Client: My target is the phosphohistidine phosphatase SixA from Aliiglaciecola, and my starting design is an 81-residue minibinder.

Target: MYIYIMRHGEAVPDMLNDRQRPLTSVGVSEAKSASTWLSQQTRALKTQISHAFVSPYTRAQQTFAQLSKGLDLAETLTLDDIRPTGDCFTMHHFIDVFCAERENVSSLLMVSHMPFVSYLVDELCGQPLSIIFATGSIICIDYDVSQSKGKLIERYDPRS

Starting design: MRIRLKKSPNAVLPKDLSGKPLPIYIMKRDGLLDIWVEIPYGVVLLATVEIDDPDAFDDEPRLREIAEEVVEMVRRGEIRF

How does it sit?

Consultant: All structures and binding effects here are computed, not measured. The binder lays its strands against the target. On strand 2, Y25 rests against target P84, T85 and P115, and M27 against T85, P115 and Y119. On strand 3, D34 and W36 both hydrogen-bond to target Y119, and W36 also covers M114, P115 and I132. Binder E38 forms a salt bridge with target R21, though it lies near the like-charged D18. On strand 4, V43 meets target M114.

Client: Taking this as the parent, is complex formation favoured by L22→E + D34→Y?

Consultant: Strongly disfavoured, in the prediction, with no reliable pose. Binder L22 is a loop residue without lasting contact, but D34 hydrogen-bonds to target Y119. A bulky ring may not fit where the small acid does.

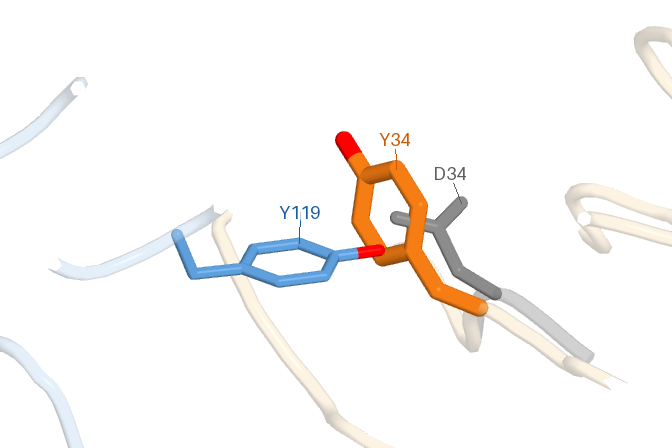
D34→Y overlaid on the parent's pose near target Y119, with the old side chain gray, the new one orange and target residues blue. Here and below, any dashes link polar atoms that lie close in one sampled model; the text goes by what most predictions agree on, which may be fewer bonds.

Client: How does L22→G + Y25→F + W36→I stack up against the parent?

Consultant: Far behind in predicted binding, and its placement is uncertain. Binder position 25 loses its hydroxyl, while position 36 loses both a broad ring and its hydrogen bond to target Y119. Either could matter, as could the more flexible loop.

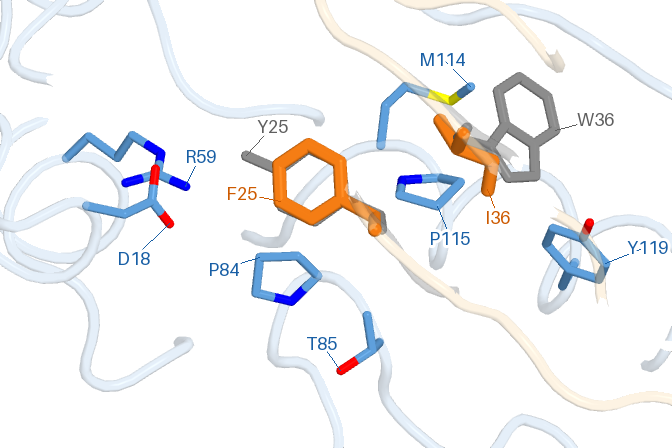
Y25→F + W36→I overlaid on the parent's pose, near target P84, T85, M114, P115 and Y119.

Client: Is P21→K + E38→Q likely to make the binder stickier?

Consultant: No, it is predicted to be less sticky. Binder position 21 stays clear of the target, while neutral Q38 only grazes target R21. The lost salt bridge probably outweighs any relief from repulsion by target D18.

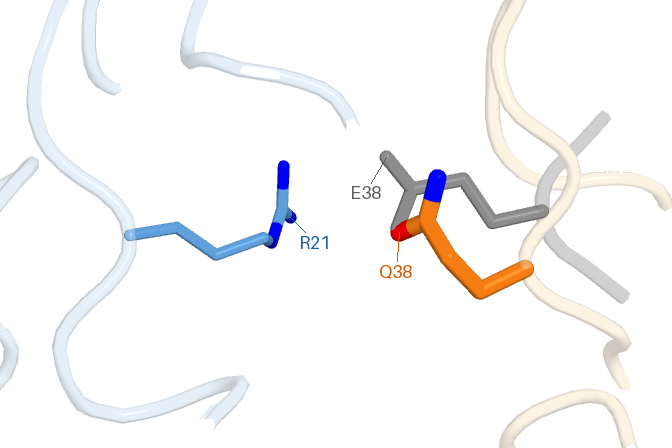
E38→Q beside target R21.

Client: Does P21→A + R29→M + E38→K favour the complex?

Consultant: It is computed to disfavour it heavily, and no dependable pose emerges. Binder P21 and R29 have little contact to lose. K38 would put a positive charge beside target R21, plausibly turning attraction into repulsion.

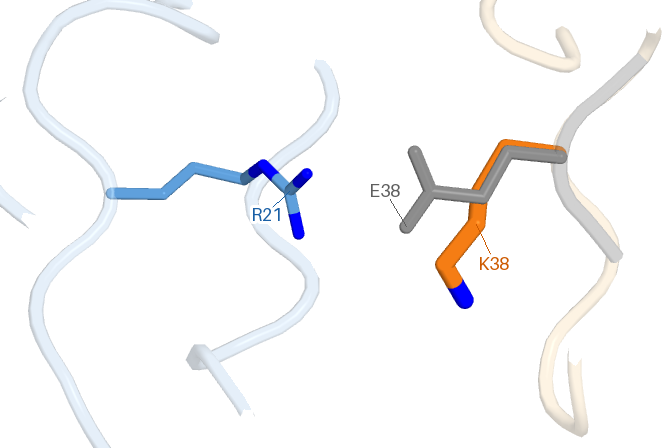
E38→K overlaid on the parent's pose beside target R21.

Client: Where does Y25→S + V43→E stand?

Consultant: Far behind the parent, as modelled, with no trustworthy placement. Serine is probably too short to fill the binder tyrosine's place against target P84, T85 and P115, and glutamate brings charge to greasy target M114.

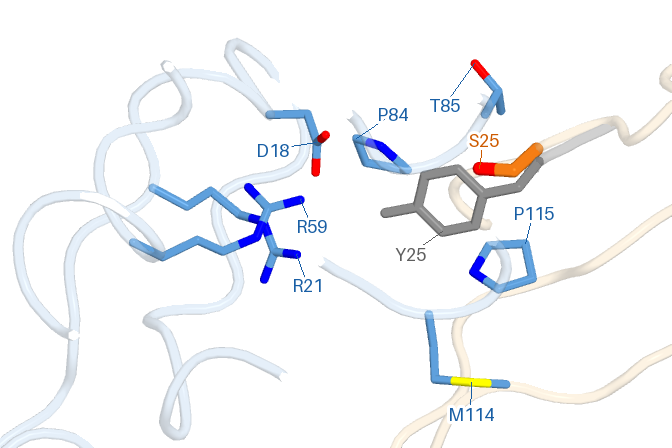
Y25→S overlaid on the parent's pose, near target P84, T85 and P115.

Client: Would Y25→L + I26→D be stickier?

Consultant: No, it is expected to be much less sticky, and the pose is unresolved. Leucine lacks the reach of binder Y25. Binder I26 only brushes target T85, so aspartate, a poor strand former, may act by unsettling strand 2.

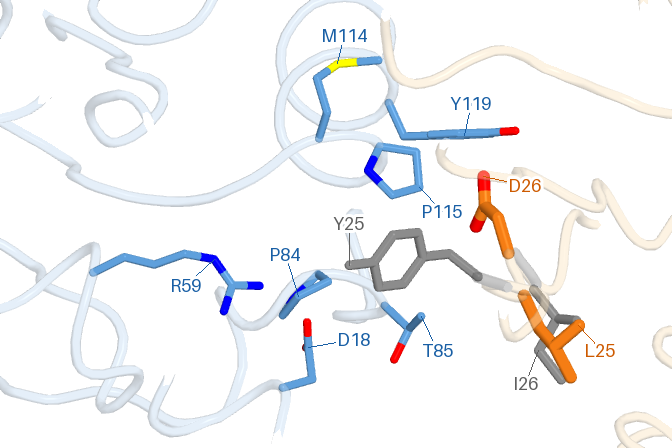
Y25→L + I26→D overlaid on the parent's pose, near target P84, T85 and P115.

Client: Is binding favoured by I26→F + V43→R?

Consultant: The prediction sharply disfavours it and gives no firm pose. Both side chains grow, and a long cation seems a poor substitute for binder V43 against target M114, especially with target R7 nearby.

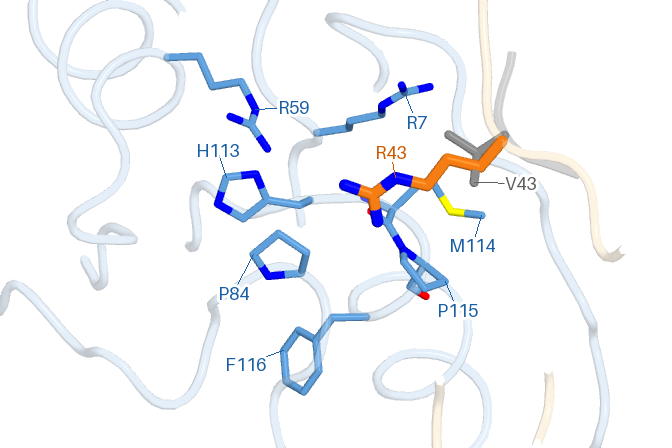
V43→R overlaid on the parent's pose, near target R7 and M114.

Client: How does I39→A + D55→E compare?

Consultant: Roughly level in predicted binding, so the parent stays. These binder positions, on strand 3 and helix 2, make no lasting target contact before or after, which probably explains the tolerance.

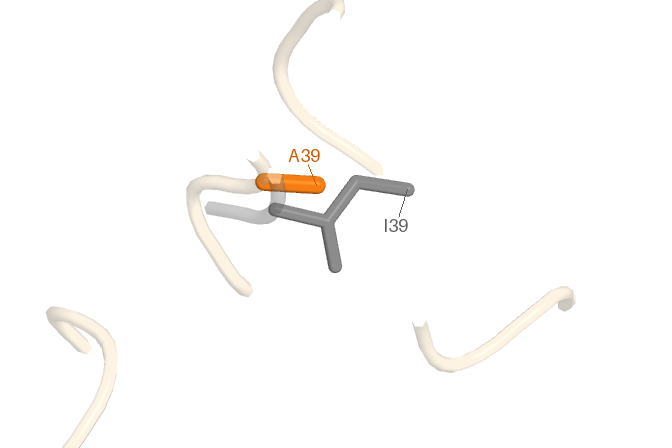
I39→A, with no target residue close enough to draw.

Client: Is R29→G + V43→S likely to add stickiness?

Consultant: No, the modelled grip is far weaker and the pose doubtful. Serine gives target M114 less hydrophobic surface than valine does. Binder R29 merely skims target Y119, but glycine could loosen its strand.

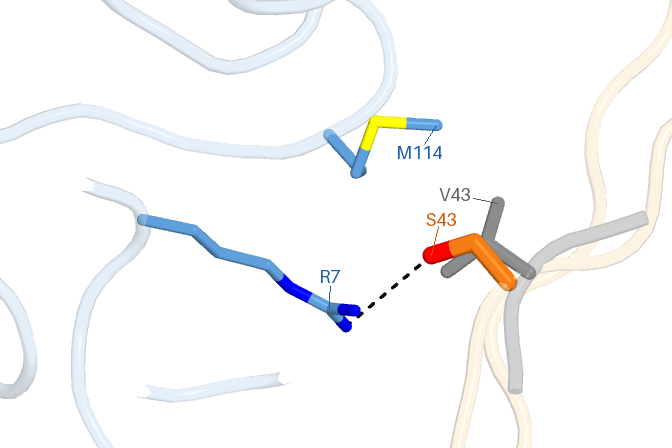
V43→S near target R7 and M114.

Client: Does I26→M + E38→K help the complex form?

Consultant: It is predicted to hinder it greatly, leaving no credible pose. Binder position 26 stays hydrophobic, while lysine again replaces the acid paired with target R21. That recurrence points toward the charge reversal without isolating it.

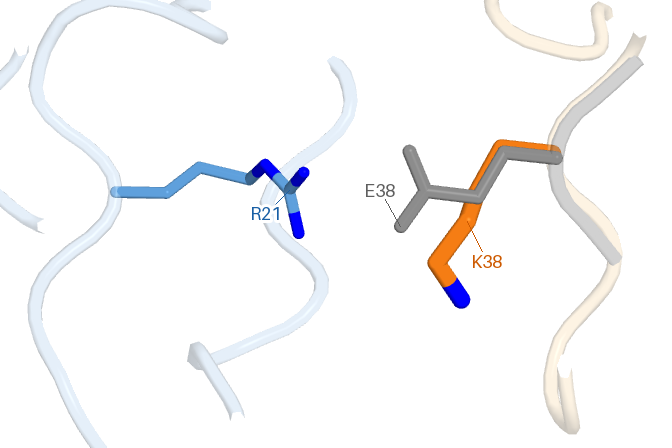
E38→K overlaid on the parent's pose next to target R21.

Client: How does D34→N + V43→N measure up?

Consultant: Far behind in computed binding, with its position unsettled. Both swaps roughly preserve size, so chemistry may be the issue: binder position 34 loses its charge beside target Y119, and position 43 turns polar against target M114.

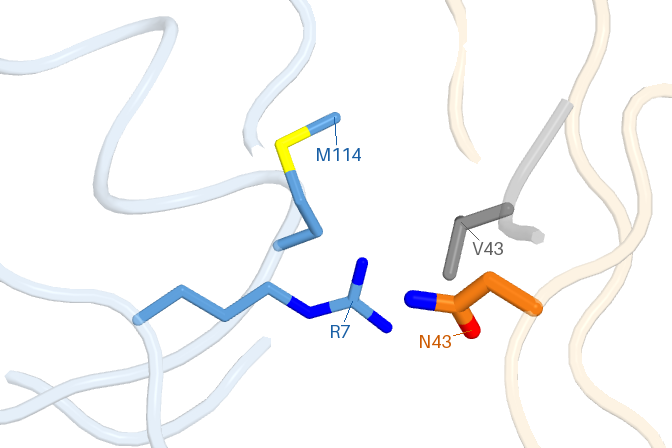
V43→N near target R7 and M114.

Client: Would R4→E + V12→D + P23→F make it stickier?

Consultant: Yes, it is predicted to be stickier, and this mutant becomes the parent. Binder positions 4 and 12 remain away from the target. P23 also lacked a lasting contact, but F23, on strand 2, lies against target D18 and R21. An aromatic face suits arginine's flat, charged end, making F23 the likeliest contributor, though the mutations are not separated.

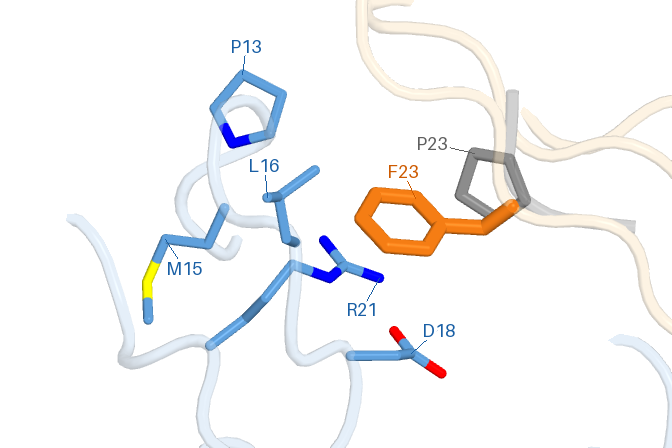
P23→F beside target D18 and R21.

Client: Is complex formation favoured by L13→Y + P40→R?

Consultant: Favoured, by the prediction, so both join the parent. Neither of these binder loop positions holds a target contact before or after, so the contacts do not explain the gain.

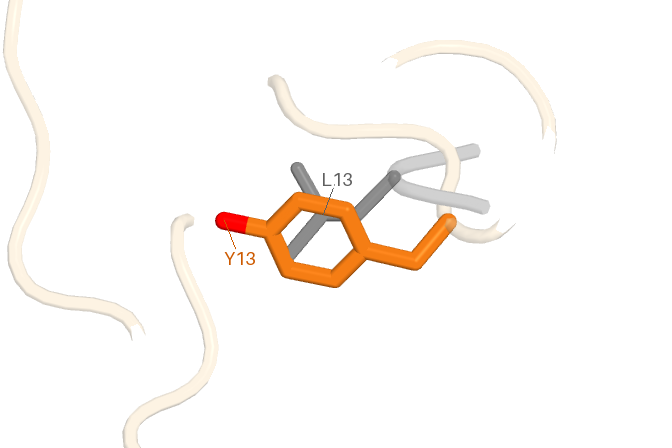
L13→Y, with no target residue near enough to draw.

Client: How does F23→K + I26→L stack up?

Consultant: Behind the parent in predicted binding. Binder L26 grazes target T85 as isoleucine does. K23 gains a salt bridge to target D18, and binder K20 gains one to target D14. However, position 23 leaves target R21, binder P21 loses the parent's contacts with target D14 and L16, and binder Y25 loses its hydrogen bond to target D18. The new charge pairs apparently cannot repay that lost fit.

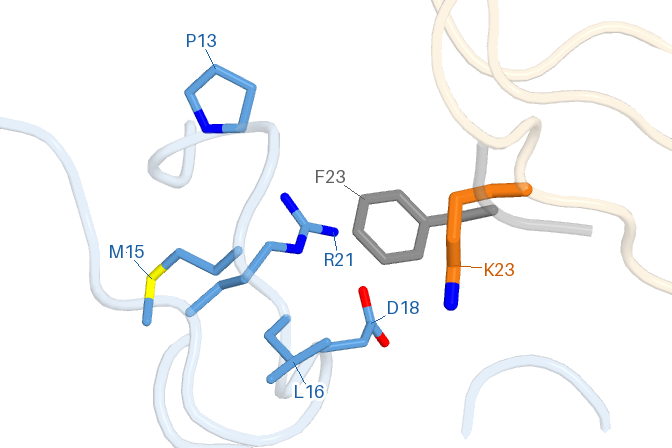
F23→K near target L16, D18 and R21.

Client: Is F23→A + E38→W likely to be stickier?

Consultant: No, it is computed to be far less sticky, without a dependable pose. Target R21 loses both the binder's neighbouring ring and its salt-bridge partner, and tryptophan cannot supply the missing charge.

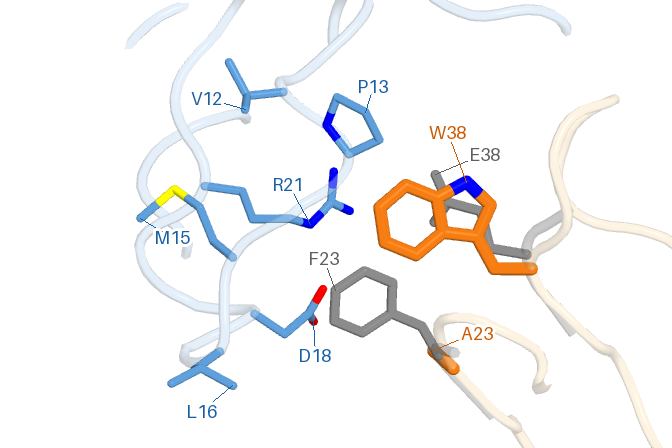
F23→A + E38→W near target D18 and R21.

Client: Does Y25→L + R29→G favour binding?

Consultant: It strongly disfavours it, as modelled. In this parent, binder Y25 hydrogen-bonds to target D18 and R21. L25 keeps target T85 and P115 but gives up those bonds and target P84. Binder P21 also leaves target L16, and G29 drops the faint touch on target Y119. Hydrophobicity alone seems insufficient at position 25.

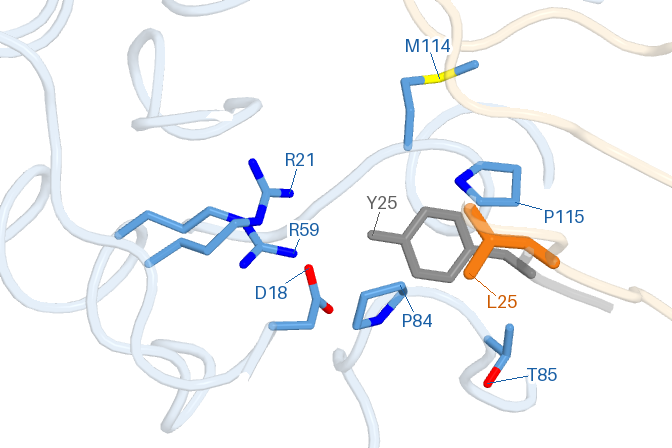
Y25→L among target D18, R21, P84, T85 and P115.

Client: Where does F23→N + R29→L + W36→F land?

Consultant: Far behind in predicted binding, with no convincing placement. Asparagine removes the binder's ring beside target R21. Phenylalanine keeps position 36 aromatic, but is smaller and cannot hydrogen-bond to target Y119. The blame cannot be divided among the mutations.

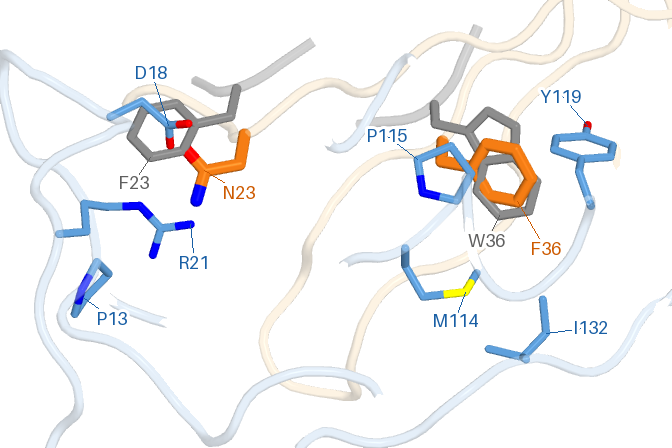
F23→N + W36→F near target D18, R21, M114, P115 and Y119.

Client: Would M27→R + R29→K be stickier?

Consultant: No, it is expected to be much less sticky, and its pose is uncertain. The swap at binder position 29 is conservative, whereas M27 nestles among target T85, P115, F116 and Y119. Burying a charge in that largely nonpolar patch is the likelier problem.

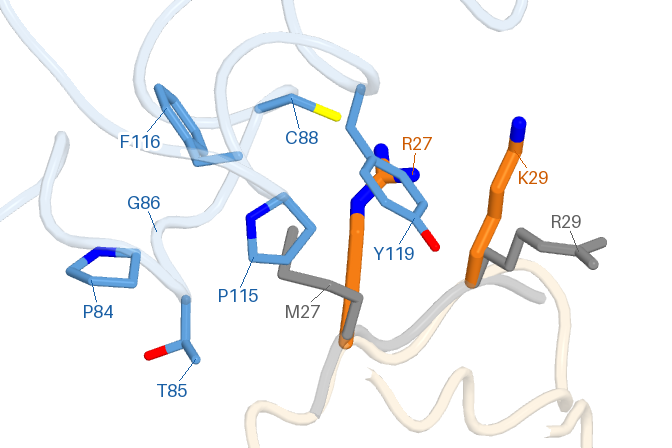
M27→R + R29→K overlaid on the parent's pose, near target T85, P115, F116 and Y119.

Client: Which design comes out best overall?

Consultant: The one carrying R4→E + V12→D + L13→Y + P23→F + P40→R. Its predicted binding is far better than the start's, and its interface is modelled with confidence.

Final design: MRIELKKSPNADYPKDLSGKPLFIYIMKRDGLLDIWVEIRYGVVLLATVEIDDPDAFDDEPRLREIAEEVVEMVRRGEIRF

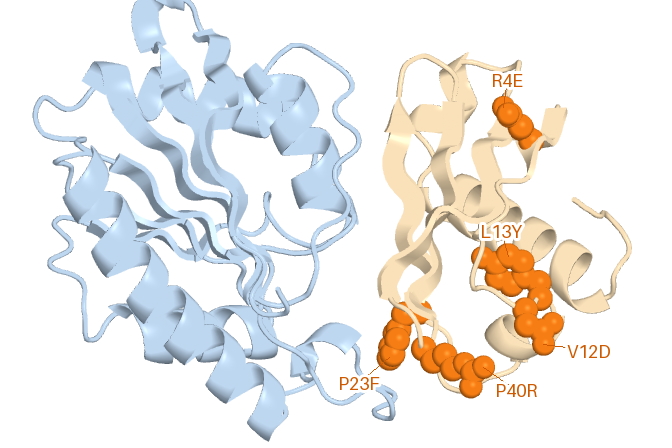
The whole final complex, with the target pale blue, the binder pale orange and side chains that differ from the start as orange spheres.

Client: What does this target want from a binder?

Consultant: The predictions favour a hydrophobic centre with well-placed polar partners. On the binder, that means flexible, nonpolar M27 against target P115 and F116, small, greasy V43 against target M114, and broad W36 over target M114, P115 and I132. Binder W36 and the short acid D34 both hydrogen-bond to target Y119.

Around target D18 and R21, they favour an aromatic ring at binder position 23, tyrosine at 25 for both its ring and its hydroxyl, and an acid at 38 to pair with the arginine. Binder P21 extends the interface along target D14, M15 and L16.

They argue against charge at binder position 27, polar or charged residues at 43, smaller side chains at 25 and 36, removing the acids at 34 and 38, and trading the ring at 23 for a salt bridge. Since every mutant combines mutations, these preferences for individual positions remain inferences.